The target is a DUF4440 domain-containing protein from Rhodococcus.

Target sequence: MTTPHELRPILDELMEFEPLFHRTRVAMSRDEFDAVVDPEFREIGASGARYTRDYVQSVVERRRLRGEVNDAAELGWRVDRPALSRIAPDTYLVTYRLAQAHRVTERSSIWRFTENRWSVLFHQGTVVESGLEA

Starting minibinder sequence: MKTELERALEQYDREYEEAKRLARELYGDNPANIPPHPGSPPGSWLSFSDPDDLRQFLKWLKEQQ

In silico complex, binder last:
Amino acid sequence: MTTPHELRPILDELMEFEPLFHRTRVAMSRDEFDAVVDPEFREIGASGARYTRDYVQSVVERRRLRGEVNDAAELGWRVDRPALSRIAPDTYLVTYRLAQAHRVTERSSIWRFTENRWSVLFHQGTVVESGLEA
Amino acid sequence: MKTELERALEQYDREYEEAKRLARELYGDNPANIPPHPGSPPGSWLSFSDPDDLRQFLKWLKEQQ
């Protein structure tokens, strides 16, 4: 998937939020989460498990309260092949490959830009099986 | 009666503490000593990228006993 040249500035902007929830030194507070996560947000984990907004927010808050290392760069995670498509006038699909110590996943997020701010509507991970290259 | 969300989070918290305890019992306090595994260890060693990482790691840990 290639990103149209005119959309590259938007892709660069959105990659300041990805990997989702892991671009700050500590995990987001509830207020920070609510500022960037749409009320209808939901997530599908890399295993196929489905998670509601409230569940995801609560897990993020637990990571914060427990003082877990949160920043993707500090964790040694690597993002490859970021790409962006406009799927509606104010709505974008971001995809990228996320390499972690124990696995590689393909990630997709749906973002909407309204009222001069970004809101994430959806996130999904998919495990890349060992030996497969994308 | 507990809500569905409260039950899910209680289970997450139980699994978190169990994974932390079992990982330390099997491999000690240094996460670098844990062999290749699915999921990620809890706590300050590594953060989970998804909620299901914890479940995968805990399942794998139980298989190592």

Every structure here is computed rather than measured, and each effect on binding is a prediction drawn from how a model scores the interface.

The first variant makes the changes L5->I and D53->E. Binder L5, in the first helix, rests against target D54 and Y55, while D53, in the second, forms a salt bridge with target R103. The pair is computed to be unfavorable, so the starting design remains the incumbent. The variant cannot be placed reliably on the target. Both changes preserve chemical character, which suggests that branching or reach matters at one site or both.

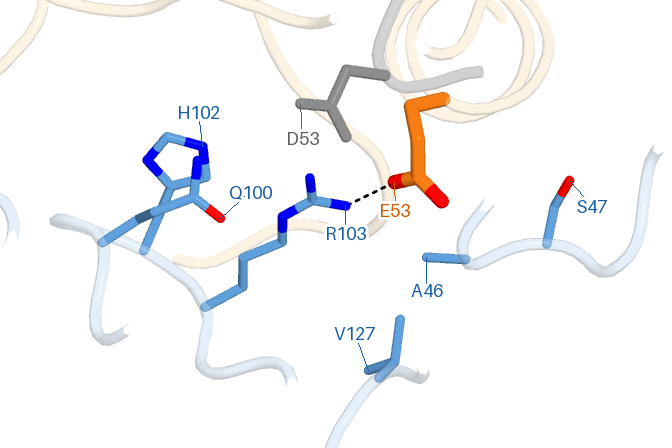
Binder D53->E, with the old side chain in gray, the new one in orange and target residues including S47, Q100 and R103 in blue. Dashes in these pictures mark polar contacts in a single prediction; the discussion ignores those that don't recur across predictions.

Next come S40->G and F48->D in the binder's long loop. S40 grazes target H102, and the backbone of F48 hydrogen-bonds to target H22 and R63. This variant is superior by the score and becomes the incumbent. G40 makes no lasting contact, while D48 keeps the bond to R63 despite lying near the like-charged target E68. Aspartate may suit the arginine-rich surroundings, or glycine may let the loop bend more easily.

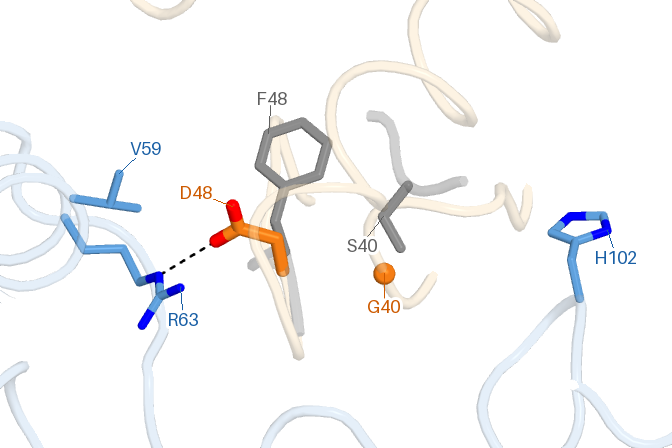
Binder F48->D and S40->G with target V59, R63 and H102.

G39->A in the loop and R55->K in the second helix alter two binder residues with no stable hold on the target. The result is computed to be unfavorable, and neither is kept. A39 brushes target H102 and K55 finds no partner, so the contacts leave the loss unexplained.

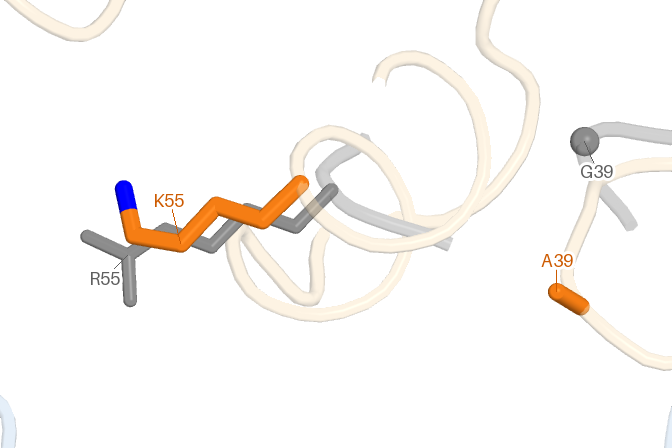
Binder R55->K and G39->A, with no target residue near enough to draw.

D48->W and S49->V put hydrophobic side chains into the loop. Binder D48 bonds through its backbone to target R63, and S49 lies against target W77 while hydrogen-bonding to Q100. The variant is inferior by the score and is dropped. Both new residues merely skim target V59 and R63, and binder D50 loses its salt bridges to target R103 and R107. The polar pair probably helps hold this stretch in position.

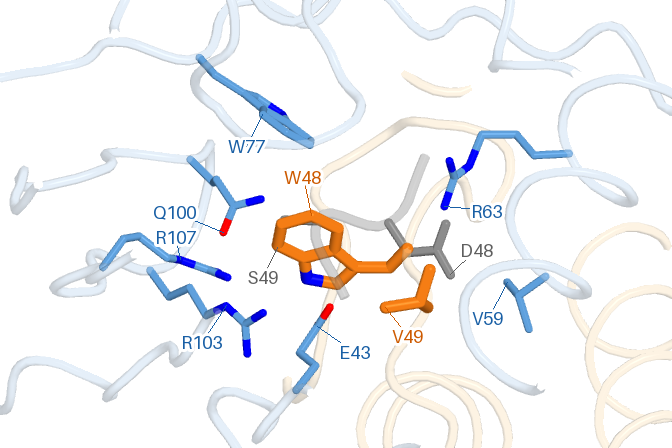
Binder D48->W and S49->V among target residues including R63, W77, Q100 and R103.

Another variant combines E4->R, in the first helix, with G39->A. Neither old residue touches the target consistently. This combination is computed to be favorable, and both changes enter the incumbent. R4 lightly touches target D54, as A39 does H102. Replacing a negative charge with a positive one near D54 is a plausible benefit, although no salt bridge appears and neither change is tested alone.

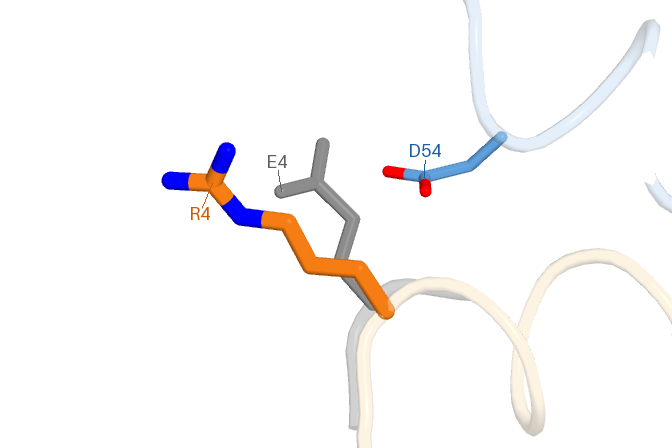
Binder E4->R beside target D54, with the old binder laid onto the new pose.

R4->V and G40->Y replace binder residues in glancing contact with target D54 and H102, respectively. By the score the variant is far inferior, and the incumbent stands. V4 has no steady partner, Y40 lies against target A101, and the pose shifts, bringing binder L5, A8 and L9 onto target Y55. A bulky ring in the loop, or the missing charge near D54, may push the binder into this poorer arrangement.

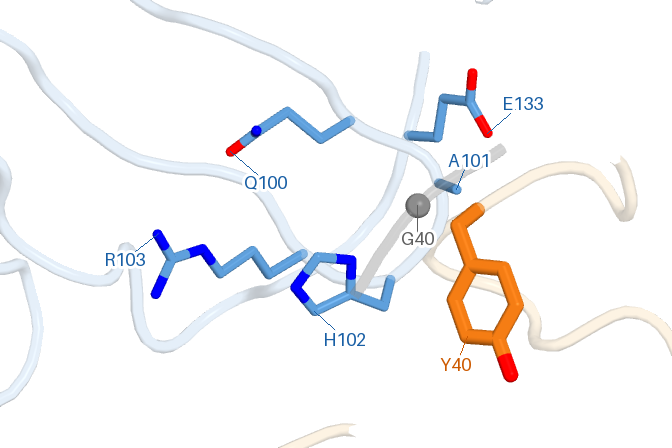
Binder G40->Y near target A101, H102 and R103, with the old binder laid onto the new pose.

L5->R is tried with D48->F. In the incumbent, binder L5 sits against target R30 and Q57, and D48 now has a salt bridge to target R66 besides its backbone bond to R63. The changes are computed to be unfavorable and are discarded. R5 pairs with target D34 and hydrogen-bonds to Q57, but also approaches the positive target R30 and R53. F48 retains only the backbone bond. Repulsion and the lost R66 bridge may outweigh the new bonds.

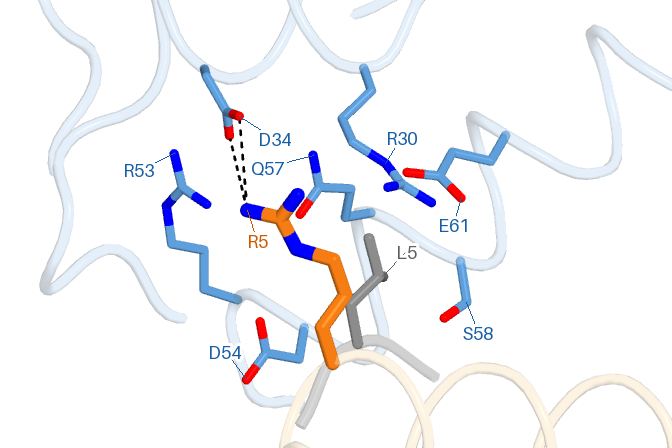
Binder L5->R with target residues including R30, D34, R53 and Q57.

The next changes are D13->E and G40->S. Binder D13, in the first helix, forms a salt bridge with target R62, and G40 just reaches target H102. The outcome is computed to be strongly unfavorable, leaving the incumbent in place. Both contacts survive, but binder Y12 loses its hydrogen bond to target R66. The longer acid may disturb that neighborhood, or serine may restrict the loop, though the contacts hardly account for so large a drop.

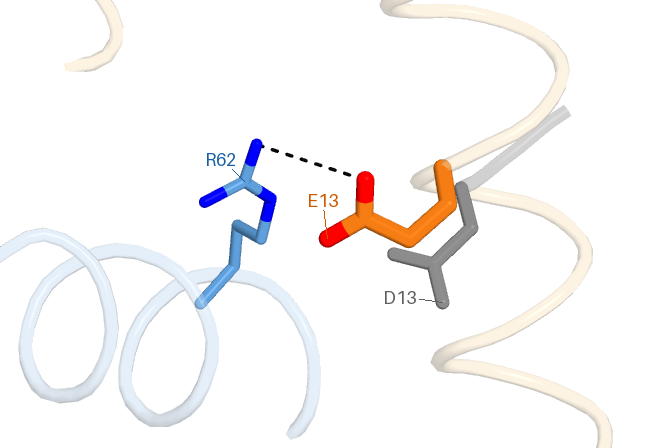
Binder D13->E beside target R62.

Y16->E and G40->L change a first-helix tyrosine that leans on target R66 and the loop glycine beside target H102. This variant is far inferior by the score and is set aside. No dependable pose emerges, so new contacts cannot be read. Although glutamate could in principle pair with arginine, it lacks the ring's broad packing surface, and leucine may also fit the loop poorly.

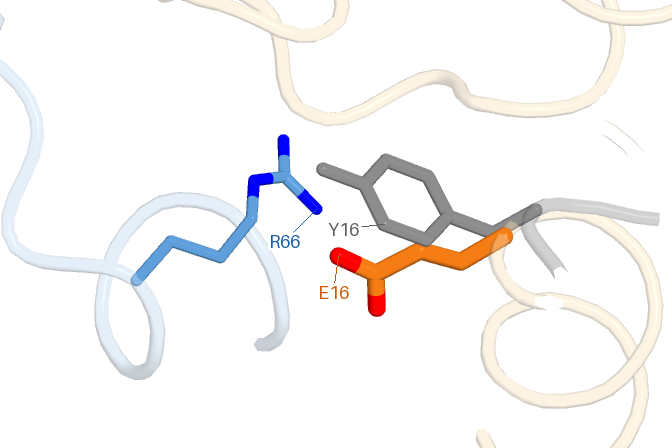
Binder Y16->E beside target R66, with the variant laid onto the earlier design's pose.

D13->R and A39->L act on the binder's salt bridge to target R62 and its light touch on target H102. Together they are computed to be highly unfavorable, and neither is carried forward. The model finds no convincing placement. A likely cause is the positive charge now facing R62, though the larger residue at binder position 39 could contribute.

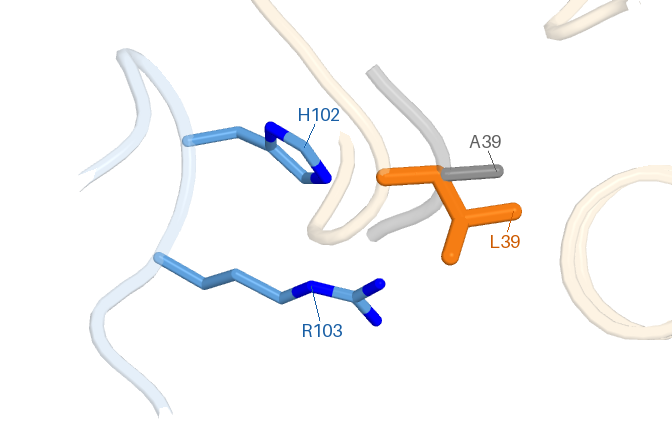
Binder A39->L near target H102 and R103, with the variant laid onto the earlier design's pose.

K20->E is paired with R55->K. Binder K20, in the first helix, has no regular target contact, whereas R55 now rests on target Y51 and Y55. The variant is superior by the score and takes over as the incumbent. K55 lies on the same two rings and E20 remains free, so the contacts do not explain the gain. The added negative charge may complement the target's arginines, or lysine may fit better now that position 55 meets the tyrosines.

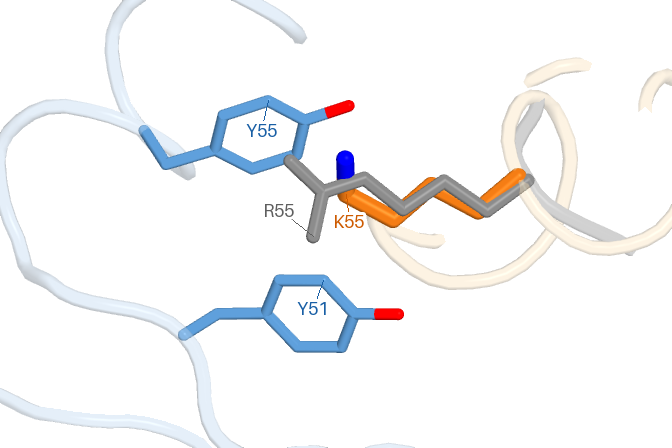
Binder R55->K with target Y51 and Y55.

Y12->W and E15->W place two large rings on the first helix. Binder Y12 nestles against target V59 and R62 and hydrogen-bonds to R66, while E15 only grazes target Y55. The pair is computed to be very unfavorable and is rejected. With no trustworthy pose, the reason is uncertain, but the tryptophans may crowd the target helix, and W12 lacks tyrosine's hydroxyl.

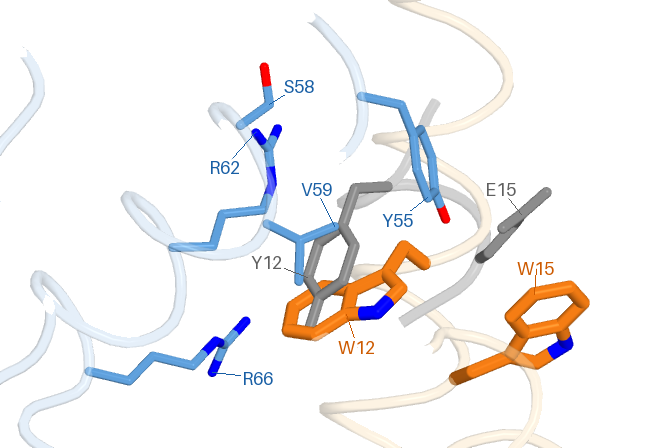
Binder Y12->W and E15->W with target Y55, S58, V59, R62 and R66.

R4->M and K55->I exchange two positive binder residues for hydrophobic ones. R4 brushes target D54, and K55 lies across target Y51 and Y55. The score rates this variant far inferior, so the incumbent holds. M4 still brushes D54, but I55 scarcely reaches the tyrosines. A short, branched side chain probably covers those rings less well than lysine does, and losing either charge may add to the cost.

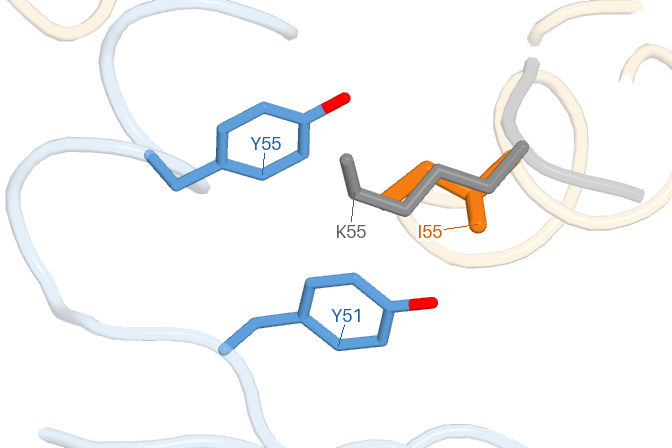
Binder K55->I with target Y51 and Y55.

In the first helix, A8->E accompanies Y12->F. Binder A8 sits against target D54, and Y12 contacts target V59, R62 and R66. The variant is computed to be strongly unfavorable and is not retained. Its position on the target is unresolved. Glutamate would bring a larger, like-charged group up to D54, and phenylalanine has no hydroxyl to offer R66, so either could be responsible.

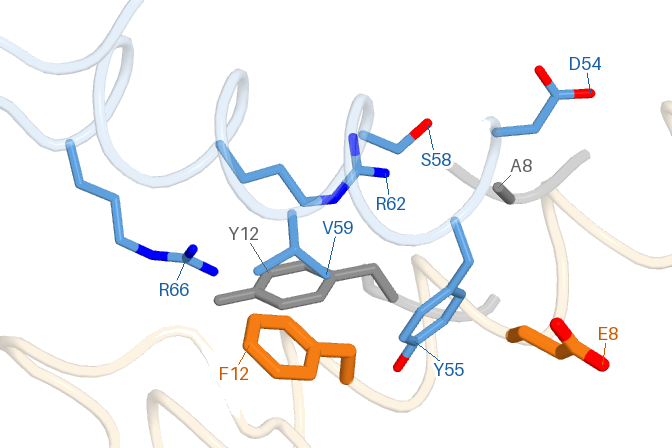
Binder Y12->F and A8->E with target residues including D54, V59, R62 and R66.

S49->V returns, this time with D52->T. Binder S49 touches target H22, W77 and Q100. D52, at the start of the second helix, tucks against target G45 and hydrogen-bonds to the backbone of A46 and S47 and the side chains of S47 and Y51. Far inferior by the score, the variant is dropped. It yields no reliable pose. Threonine probably cannot reproduce the carboxylate's bonding network, and valine's side chain cannot bond to Q100.

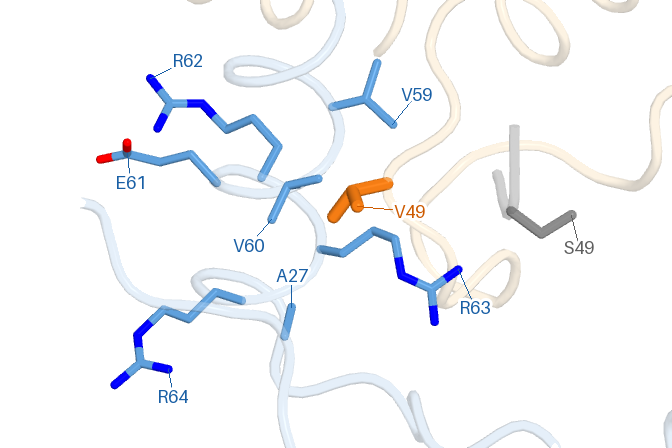
Binder S49->V near target V59, R62 and R63, with the variant laid onto the earlier design's pose.

Y16->F is combined with D50->K. Binder Y16 rests on target R66, and loop residue D50 bridges to target R103 and R107 while lying near the acidic E43. The changes are computed to be highly unfavorable, and the incumbent stays. The binder cannot be positioned with confidence. Lysine facing two arginines seems the likelier problem, but the missing tyrosine hydroxyl cannot be excluded.

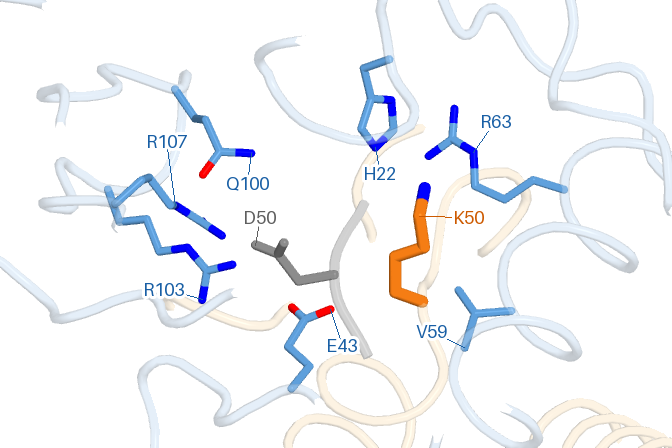
Binder D50->K near target E43, R103 and R107, with the variant laid onto the earlier design's pose.

Q11->L, in the first helix, and G40->Q alter binder residues that skim target Y55 and H102, respectively. By the score this variant is greatly inferior, and it is discarded. L11 settles against Y55 and Q40 still skims H102, while binder P41 moves from target A101 to H102. Every variant that replaces G40 has lost ground, hinting that the loop needs glycine's backbone freedom, though each carries a second change.

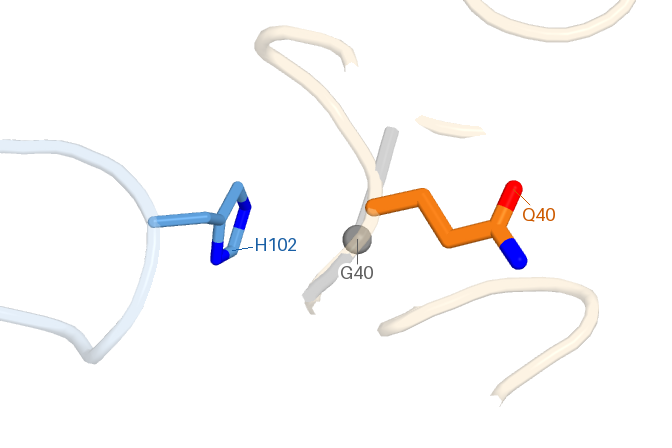
Binder G40->Q beside target H102.

P38->Q and K55->R change a loop proline that lightly touches target H102 and the lysine on target Y51 and Y55. The pair is computed to be unfavorable and is not adopted. Q38 gains a backbone hydrogen bond to H102 and R55 keeps both tyrosines, but binder P41 leaves target A101. Removing proline may loosen the loop, or lysine may suit this pose better than arginine.

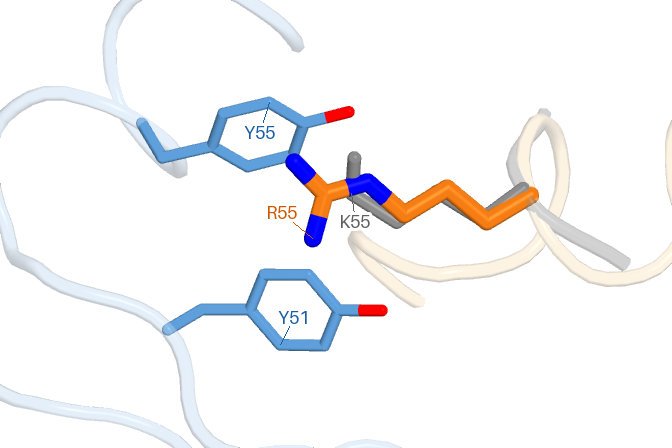
Binder K55->R with target Y51 and Y55.

The best design carries E4->R, K20->E, G39->A, S40->G, F48->D and R55->K. It is far superior to the start by the score, and its interface is predicted with confidence.

Final sequence: MKTRLERALEQYDREYEEAERLARELYGDNPANIPPHPAGPPGSWLSDSDPDDLKQFLKWLKEQQ

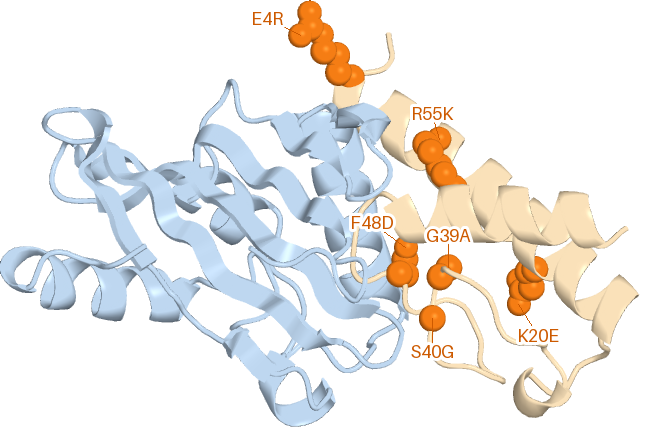
The whole final complex, with the target in pale blue, the binder in pale orange and side chains that differ from the start as orange spheres.

The predictions favor a binder with a compact, acidic stretch where the loop meets the second helix. Binder D48 pairs with target R66, D50 with target R103 and R107, and D53 with target R103, while D52 bonds into the target loop at A46 and S47. Among these, a small polar S49 reaches target Q100, and binder P51 joins the nearby K55 in covering target Y51 and Y55.

On the first helix, they favor L5 against target R30 and Q57, a small A8 against target D54, and tyrosines at 12 and 16 with a short acid at 13 facing target R62 and R66. Arginine at binder position 4 and glycine at 40 also accompany the better designs. They disfavor positive charges opposite the target's arginines, hydrophobic replacements in the polar loop, and extra bulk at binder positions 8, 12 and 40. Because every change is made alongside another, these preferences for individual positions remain inferences.